# Designing a Nanobody for a Charged and Greasy Patch on a DUF1857 Protein

The target is a DUF1857-domain-containing protein from Aspergillaceae, and the binder is a nanobody. The site poses a mixed chemical problem. Arginines line a helical face, while nearby loops offer proline, leucine and histidine, with acidic residues scattered between. A binder has to pair the charges and cover the greasy spots at once.

Every structure and every verdict on binding here is computed; none is measured in the lab.

Target sequence: MTQSYTTSTSLCSSTPTMLTLNIAYTEPVNNSSDPSIPVLTQEQVWNGLKLKARHPQDFIPSLDDSRILEERDDGTYIVREAHVAANLHESPMAGKWVREECQLHAPVRTYFTLPGGSVVENIVSIGHDQNLYLTFTYDWKLADIEPGTSEAEKAKDEHMRIAISSVQGTIRALRRMAEEGTL

Starting nanobody sequence: QVQLQESGGGLVQAGGSLRLSCAVSGSTSDFALMGWYRQAPGKQREFVASITDVGDPTYRDSVKGRFTISRDNAKNTVYLQMNSLKPEDTAVYYCNAKGRYDRKLKKRPTYWGQGTQVTVSS

This is the structural model for those sequences.
């Protein structure tokens, strides 16, 4: 019989020291109850997401520069680097360039592949209430963290906080850009 | 014209607490980041904590759990609550504010306070 092949070493050997985290966070883009906040269209949000793919430092405070390394498919495939600000924190990436491959699926999502195999998506969608929503999804590959430990739970909590702040910060930047007429 | 003014420093015994404040004047801009750095005698200036305009904090590992950064966007003020202070926390503490990325300058405008002395005695 063939059961030993399906339960073989490849399933048992591969990753006791790697944590995979799948996280998603969503916020409404618009708040019609506050007239001081601009109302954004899906086109404006999409234009902002395209800008974020090309100029992530306009959206992400921990980044202080970026550059395009490659562009194909009429600008829907981009390889870019983003520079992590030095001395912001004790990250091993502080002061270094991070390479990402970006795929733009107009008018709804951007798809990022990170070093190490992590994946991030930024998604604009319409809910059943006809409002716009911004969702970020993450498939994190975290080396040297054992699943099922207190360290793994702390990593999950930290990445959820990052997801929340990333969505909120992006919406704040989009609102500012809309007021400036740059979307 | 943008000015950052720290307050709340002083002398405290080990295990004690201090709360630093930093007020920004001369600007109506919002800042993408505000934070604190410190410099002990004979050492390089080092990061302590920062907080984004949506309230997301980041801490140096050696201060996590003891220090709390907070921010009042309406007052353009950032605070650092320092608990369980140790002699190694002795330093001049500098307020820092970073603006939005400026595409013409290709950088974030960055502003520093004059510093406030924190001394932790054993």
């Amino acid at each position: 019989m063939t059961q030993s092949y399906t339960t073989s070493t490849s399933l048992c050997s591969s990753t006791p020291t790697m944590l995979t985290l799948n996280i998603a966070y969503t916020e409404p883009v618009n708040n019609s109850s506050d007239p001081s906040i601009p109302v954004l269209t899906q086109e404006q949000v999409w234009n902002g997401l395209k800008l974020k793919a090309r100029h992530p430092q306009d959206f992400i405070p921990s980044l202080d520069d970026s550059r395009i390394l490659e562009e194909r498919d009429d600008g829907t495939y981009i390889v870019r680097e983003a520079h992590v600000a030095a001395n912001l924190h004790e990250s091993p990436m502080a002061g270094k360039w991070v390479r990402e491959e970006c795929q733009l699926h107009a008018p709804v999502r951007t798809y990022f592949t990170l070093p190490g195999g992590s994946v991030v998506e930024n998604i604009v969608s319409i809910g059943h209430d006809q409002n716009l929503y911004l969702t970020f999804t993450y498939d994190w590959k975290l080396a040297d963290i054992e699943p099922g430990t207190s360290e793994a739970e702390k990593a999950k909590d930290e990445h959820m906080r990052i997801a929340i702040s990333s969505v909120q910060g992006t919406i704040r930047a989009l609102r500012r850009m809309a007021e400036e007429g740059t979307l | 014209q943008v000015q950052l003014q720290e307050s709340g420093g002083g002398l405290v015994q080990a295990g004690g607490s201090l709360r630093l404040s930093c007020a920004v004047s001369g600007s109506t801009s919002d800042f993408a980041l505000m934070g604190w750095y410190r410099q002990a005698p004979g050492k390089q200036r080092e990061f302590v904590a920062s907080i984004t305009d949506v309230g997301d904090p980041t801490y140096r590992d050696s201060v996590k759990g003891r220090f709390t950064i907070s921010r009042d966007n309406a007052k353009n003020t950032v605070y650092l609550q320092m608990n369980s202070l140790k002699p190694e926390d002795t330093a001049v503490y500098y307020c820092n504010a970073k603006g939005r990325y400026d595409r013409k300058l290709k950088k974030r405008p960055t502003y520093w306070g004059q510093g406030t002395q924190v001394t932790v005695s054993s």

Residues are numbered sequentially along each chain. In the starting model, binder D30 (CDR1) and D53 (CDR2) form salt bridges with target R172 and R176. Binder L33 (CDR1) covers target P61, and CDR3 reaches target Q57, D58 and D64. Each variant below is compared with the baseline, meaning the best design so far.

## D56->G/Y101->L

Rate D56->G in CDR2 together with Y101->L in CDR3 as positive, negative or null for affinity.

Result: Negative, most likely, and by a wide margin. The baseline stays. Binder D56 hydrogen-bonds to target S165 and rests against it, while binder Y101 covers target Q57 and D64. With both substitutions, the model finds no placement it trusts, so the new contacts can't be read. Glycine has no side chain to cover S165, which may contribute, but the two changes are not separated.

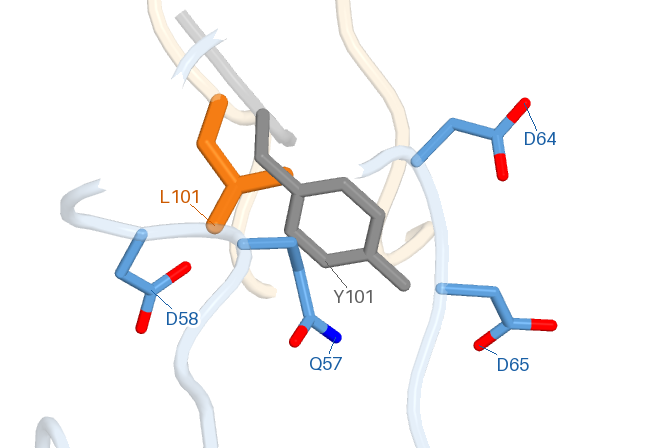
Y101->L laid onto the earlier design's pose, near target Q57, D58, D64 and D65, with the old side chain gray, the new one orange and the target's residues blue. Here and below, any dashes link polar atoms that lie close in one sampled model; the description keeps to bonds found in a majority of the models.

## T58->D

Can the T58->D variant, changed near the end of CDR2, out-bind the baseline?

Result: Yes, it is predicted to, and it becomes the new baseline. Binder T58 only grazes target L88, and D58 only grazes target H89. Such light contacts don't explain the gain. The substitution swaps a small polar side chain for a charged one, but no new salt bridge appears in the model.

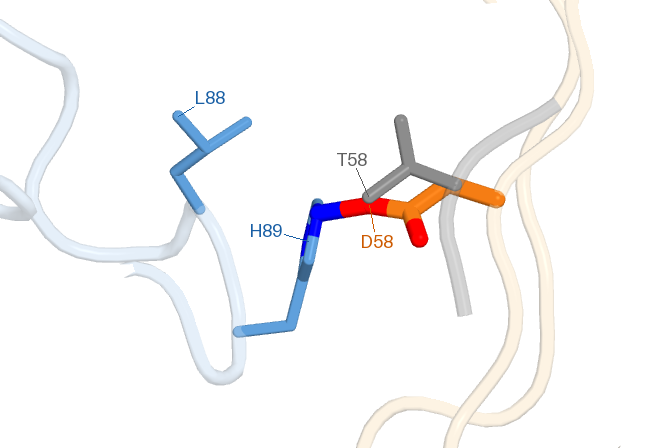
T58->D beside target L88 and H89.

## Y101->W

I'd welcome your opinion on whether Y101->W, an aromatic swap in CDR3, pushes the affinity of the binder up or down.

Result: Down, and steeply, according to the prediction. The baseline stays. Binder Y101 now lies against target H55, Q57 and D64. Once it is tryptophan, the model no longer commits to a binding pose. Tryptophan is larger than tyrosine, so crowding is possible, though no contact confirms it.

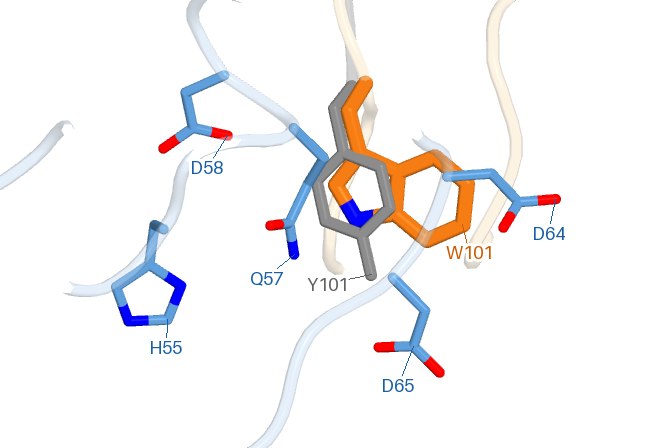
Y101->W near target H55, Q57, D58, D64 and D65.

## R100->K/R103->S

Would you expect R100->K/R103->S, both in CDR3, to loosen this binder's hold on the target?

Result: Yes, the predicted hold loosens badly, and the baseline is unchanged. Binder R100 bridges to target E180 but also sits close to target R176, a like charge. Binder R103 pairs with target D58 and hydrogen-bonds to target H55. The variant has no trustworthy pose. Lysine keeps the positive charge at 100, whereas serine cannot replace the one facing D58. That loss may matter, but the pair is never split.

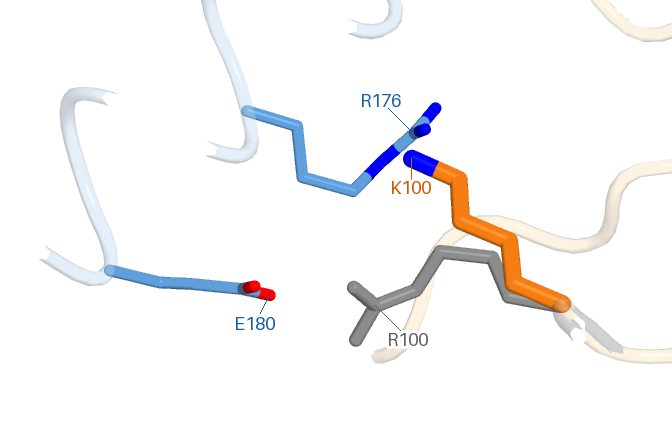
R100->K laid onto the earlier design's pose, near target R176 and E180.

## V54->I/D56->T

I'm deciding whether to order the V54->I/D56->T variant, with both changes in CDR2. Does it bind the target better or worse than the baseline?

Result: Worse; predicted binding drops sharply, and the baseline holds. Binder V54 nestles against target S165, Q168, G169 and R172. Binder D56 forms a salt bridge with target R161 and a hydrogen bond to S165. The variant yields no reliable pose, so the contacts can't say which substitution does the damage. Isoleucine is slightly bulkier than valine, and threonine has no charge to offer R161.

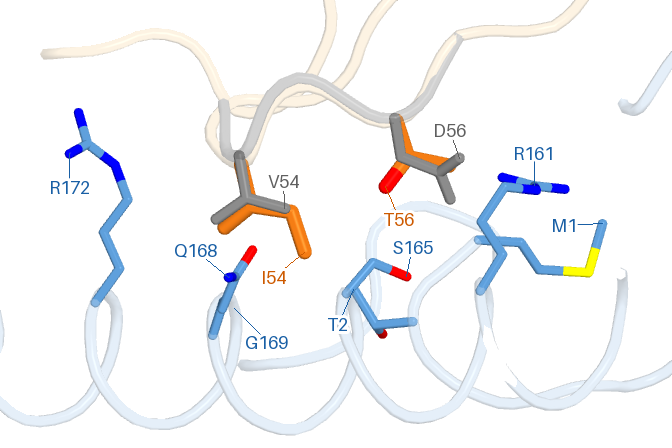
V54->I/D56->T laid onto the earlier design's pose, near target M1, T2, R161, S165, Q168, G169 and R172.

## Y101->F/R108->M

Where does the Y101->F/R108->M variant, with two CDR3 changes, land relative to the baseline?

Result: Far below it, by prediction, so the baseline carries on. Binder R108 uses its side chain to hydrogen-bond to the backbone of target Q57, I60 and L63, and it also covers P61. Binder Y101 keeps its place over H55, Q57 and D64. The variant's pose is not dependable. Methionine cannot supply arginine's hydrogen bonds, a likely part of the problem, though Y101->F may share the blame.

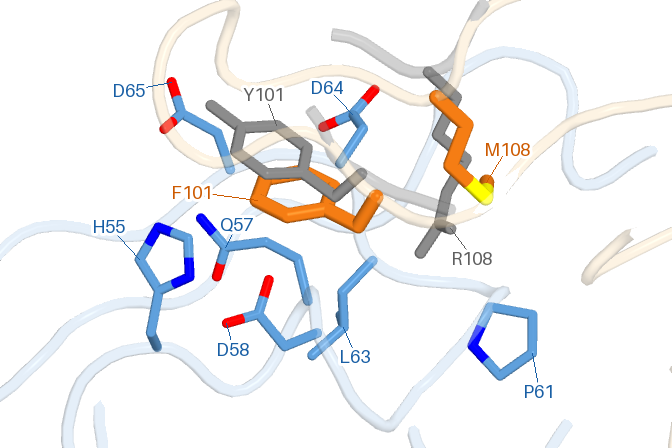
Y101->F/R108->M laid onto the earlier design's pose, near target H55, Q57, D58, P61, L63, D64 and D65.

## Y101->W/T110->E

Rate Y101->W/T110->E, two substitutions in CDR3, as positive, negative or null for affinity.

Result: Positive, most likely, and this variant becomes the new baseline. Binder W101 still covers target Q57 and D64 but gives up H55. Position 110 has no lasting contact with the target before or after. Elsewhere, the backbone of binder P57 gains a hydrogen bond to target R161, while R103 loses its hydrogen bond to H55. Y101->W alone is predicted to do very badly, so its partner seems to matter. The contacts don't show how, and T110->E is not tried by itself.

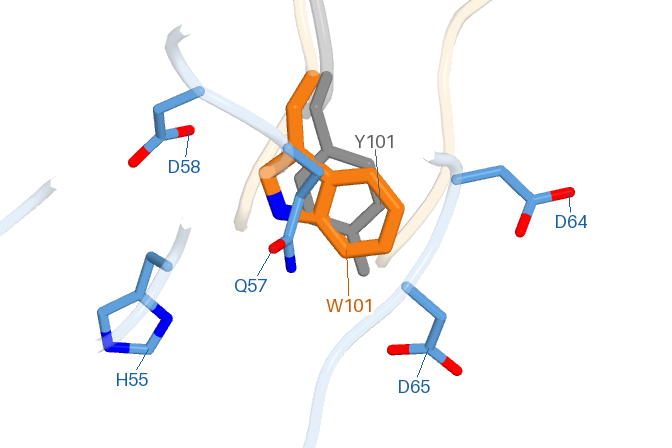
Y101->W near target H55, Q57, D58, D64 and D65.

## W101->F/K107->E

Can the W101->F/K107->E variant, again altered in CDR3, out-bind the baseline?

Result: No, it is predicted to fall far short, and the baseline stays. Binder W101 covers target Q57 and D64, while K107 has no lasting contact. With both changed, the model gives no pose worth trusting. Phenylalanine is a smaller aromatic than tryptophan and may cover less, but the charge reversal at 107 could equally be involved.

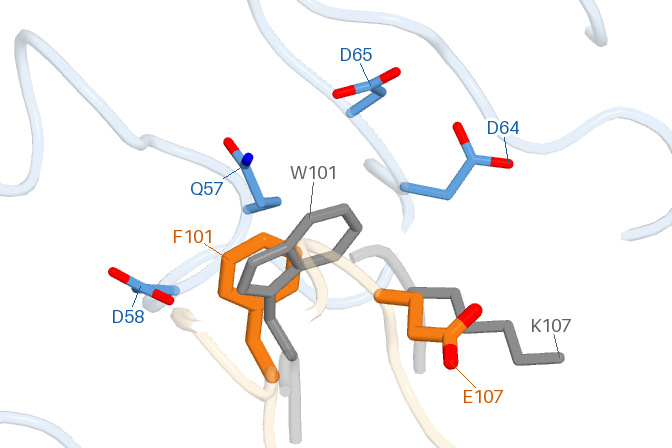
W101->F/K107->E laid onto the earlier design's pose, near target Q57, D58, D64 and D65.

## L33->D

I'd welcome your opinion on whether L33->D, a single change in CDR1, pushes the affinity of the binder up or down.

Result: Down, by a large predicted margin. The baseline is kept. Binder L33 sits against target P61 and L88, two nonpolar side chains. With aspartate there, the model loses confidence in any pose. The probable reason is polarity: a charged side chain is a poor match for a greasy patch.

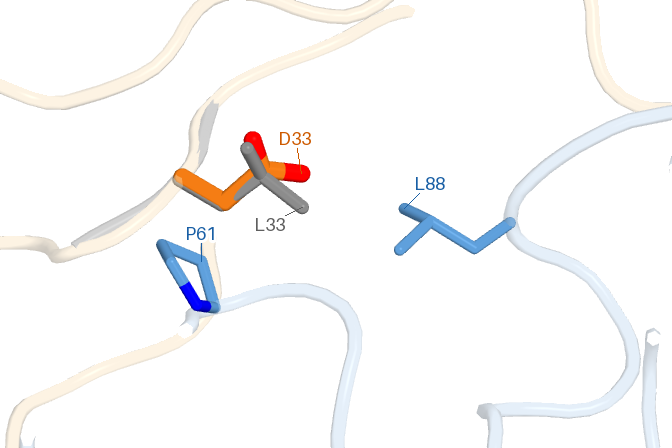
L33->D laid onto the earlier design's pose, near target P61 and L88.

## D56->F/R100->H

Would you expect D56->F in CDR2 with R100->H in CDR3 to loosen this binder's hold on the target?

Result: No, the predicted hold tightens, and the variant becomes the new baseline. Binder D56 gives up its salt bridge with target R161 and its hydrogen bond to S165; F56 instead lies across R161, I162 and S165. Binder H100 loses R100's salt bridge with target E180 but hydrogen-bonds to R176. Two contacts disappear elsewhere: D30's salt bridge with R176 and the P57 backbone hydrogen bond to R161. Phenylalanine's larger nonpolar surface may suit I162, though the gain belongs to the pair.

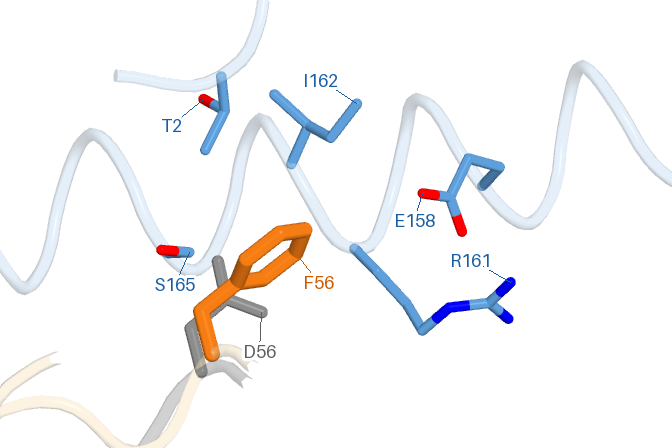
D56->F near target T2, E158, R161, I162 and S165.

## W101->F/R108->Y

I'm deciding whether to order the W101->F/R108->Y variant, changed twice in CDR3. Does it bind the target better or worse than the baseline?

Result: Worse; the predicted drop is large, and the baseline stands. Binder W101 now covers Q57 alone. Binder R108 hydrogen-bonds to the backbone of target Q57, I60, P61 and L63, and rests on P61. The variant has no credible pose. Tyrosine's single hydroxyl probably can't replace arginine's several hydrogen-bonding groups, though W101->F is a confounder.

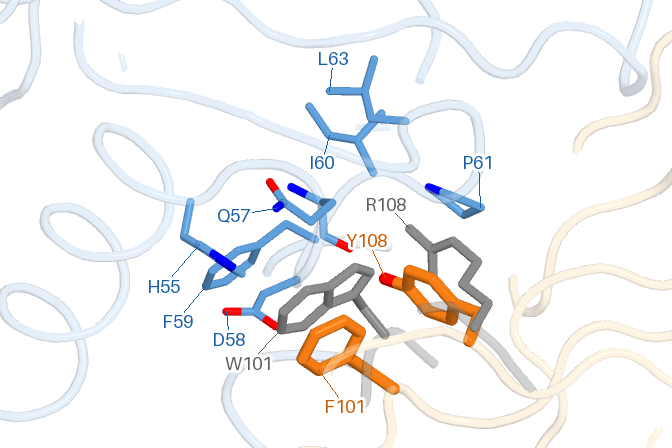
W101->F/R108->Y laid onto the earlier design's pose, near target H55, Q57, D58, F59, I60, P61 and L63.

## D58->L

Where does the D58->L variant, changed in CDR2, land relative to the baseline?

Result: On par, by prediction, so the baseline is retained. Binder D58 leans on target H89. L58 keeps that contact and adds T6 and L88. The extra nonpolar contact brings no predicted gain, perhaps because it is offset by the loss of the charge.

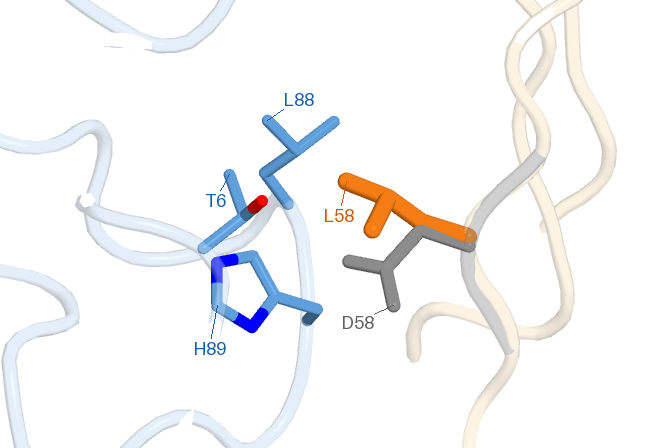
D58->L near target T6, L88 and H89.

## S50->G/T52->A

Rate S50->G/T52->A, two trims in CDR2, as positive, negative or null for affinity.

Result: Negative, most likely, and the baseline stays. Both original side chains make only slight contact, S50 with target L88 and T52 with P61. G50 grazes M1 instead, and A52 has no lasting contact. Around them, binder V54 trades G169 for R172, D58 gains a hydrogen bond to H89, K98 gains contact with L88, and the D61 backbone loses its hydrogen bond to E90. This mix of gains and losses doesn't clearly explain the drop. Glycine's added backbone flexibility is one possibility.

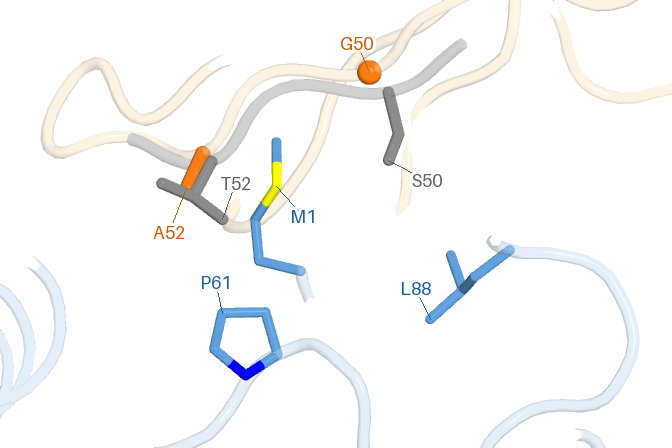
S50->G/T52->A near target M1, P61 and L88.

## D30->Q/T52->F

Can the D30->Q/T52->F variant, changed in CDR1 and CDR2, out-bind the baseline?

Result: No, it is predicted to fall far short, and the baseline stays. Binder D30 has a salt bridge with target R172, which Q30 merely brushes. F52 gains P61, S62 and L88, yet L33 loses both P61 and L88, and Y37 loses its hydrogen bond to the backbone of N87. D58 picks up hydrogen bonds to the backbone of H89 and E90, but sits near E90's like charge. Glutamine's lack of charge probably costs the R172 pairing; how much F52 adds to the harm is unknown.

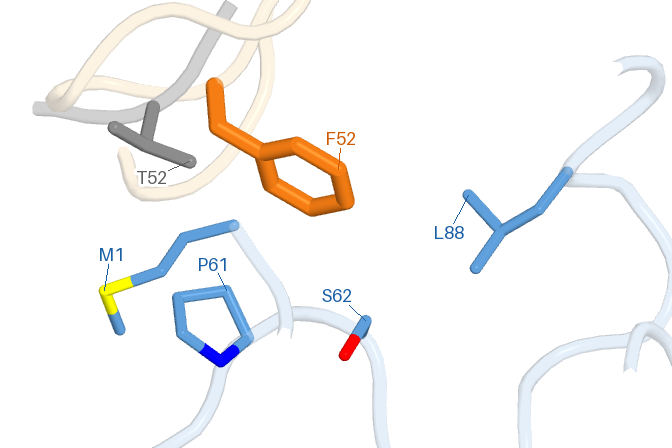
T52->F near target M1, P61, S62 and L88.

## T52->S/K106->G

I'd welcome your opinion on whether T52->S in CDR2 with K106->G in CDR3 pushes the affinity of the binder up or down.

Result: Neither direction, it seems from the prediction, and the baseline stays. T52's slight touch on target P61 disappears, and position 106 has no lasting contact either way. A32 also loses P61, and V54 loses G169. Serine keeps threonine's hydroxyl, so the chemistry at 52 changes little.

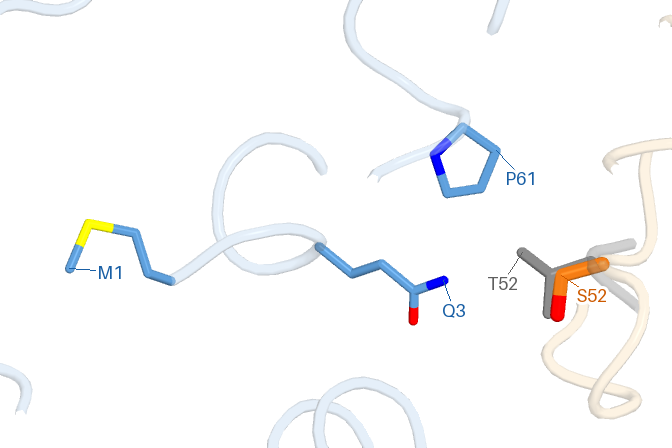
T52->S near target M1, Q3 and P61.

## D53->E

Would you expect D53->E in CDR2 to loosen this binder's hold on the target?

Result: No, the predicted hold is essentially unchanged, and the baseline stays. Binder D53 rests on target R172 and forms a salt bridge with it. E53 does the same and adds a salt bridge with R176, while V54 swaps G169 for R172. The negative charge is preserved, which fits the tie.

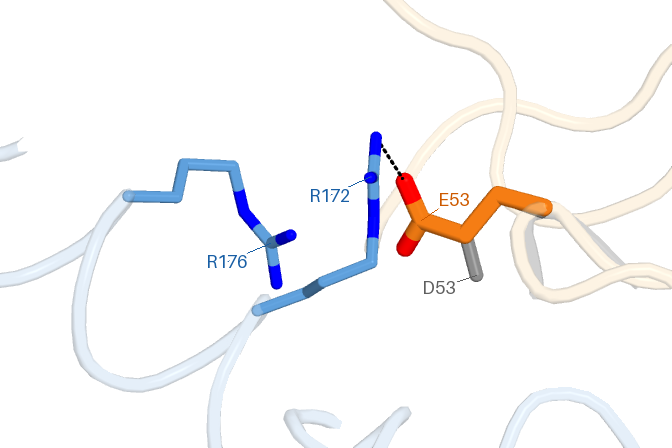
D53->E near target R172 and R176.

## F56->R/R108->M

I'm deciding whether to order the F56->R/R108->M variant, changed in CDR2 and CDR3. Does it bind the target better or worse than the baseline?

Result: Worse; predicted binding falls steeply, and the baseline stays. F56 covers target R161, I162 and S165, whereas R56 forms a salt bridge with E158. M108 loses the backbone hydrogen bonds and settles on D64 and A85. The whole pose shifts: K98 gains N87 and R103 gains contact with D58, while L33 loses P61, Y37 loses the N87 backbone and F47 loses L88. Methionine's inability to replace arginine's hydrogen bonds is a plausible cause, but F56->R is not isolated.

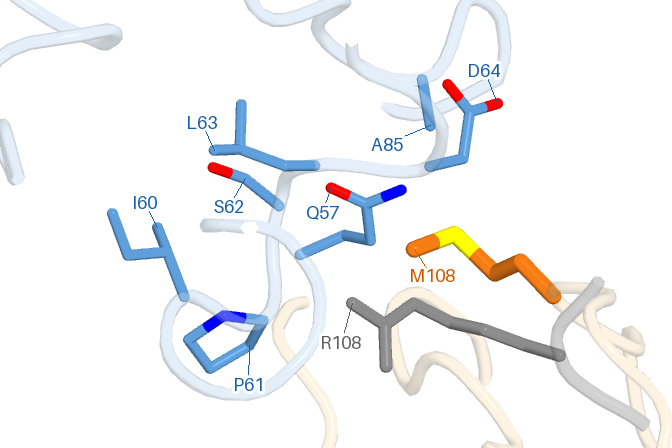
R108->M near target Q57, I60, P61, S62, L63, D64 and A85.

## The final design

The overall best is the baseline set by D56->F/R100->H. It also carries T58->D, Y101->W and T110->E, and it is predicted to bind far better than the start, with a confident modelled interface.

Final nanobody sequence: QVQLQESGGGLVQAGGSLRLSCAVSGSTSDFALMGWYRQAPGKQREFVASITDVGFPDYRDSVKGRFTISRDNAKNTVYLQMNSLKPEDTAVYYCNAKGHWDRKLKKRPEYWGQGTQVTVSS

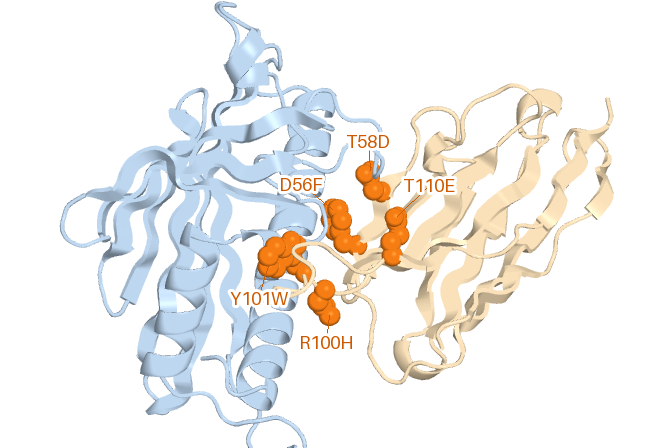
The whole final complex, with the target pale blue, the binder pale orange, and the side chains that differ from the start shown as orange spheres.

## What this target wants from a binder

The predictions favor a nonpolar side chain at binder 33, facing target P61 and L88. L33->D is tested alone, which makes this one of the clearer lessons. They also favor an acid at 53 for target R172, where aspartate and glutamate do equally well. An acid at 30 appears to serve the same arginine, though it is only tested alongside T52->F.

In CDR3, arginine at 108 looks valuable for its hydrogen bonds to the target's loop backbone. Every variant that replaces it is predicted to do far worse, but each carries a second change. Arginine at 103 suits target D58, with the same caveat.

Position 101 depends on context. Tryptophan is favored only alongside T110->E, and the leucine and phenylalanine variants all fare badly, always with a partner. At 56, phenylalanine is favored in combination with histidine at 100; glycine, threonine and arginine appear only in losing pairs. At 58, aspartate improves on threonine, yet leucine matches it, so charge is not clearly the key.

The things to avoid are a charge against the P61 and L88 patch, the loss of R108, and trimming 50 and 52 together. Serine at 52 seems tolerated, while a bulky ring there gains contacts without a predicted benefit in the one pair that has it. More contact, on this site, is not reliably better predicted binding.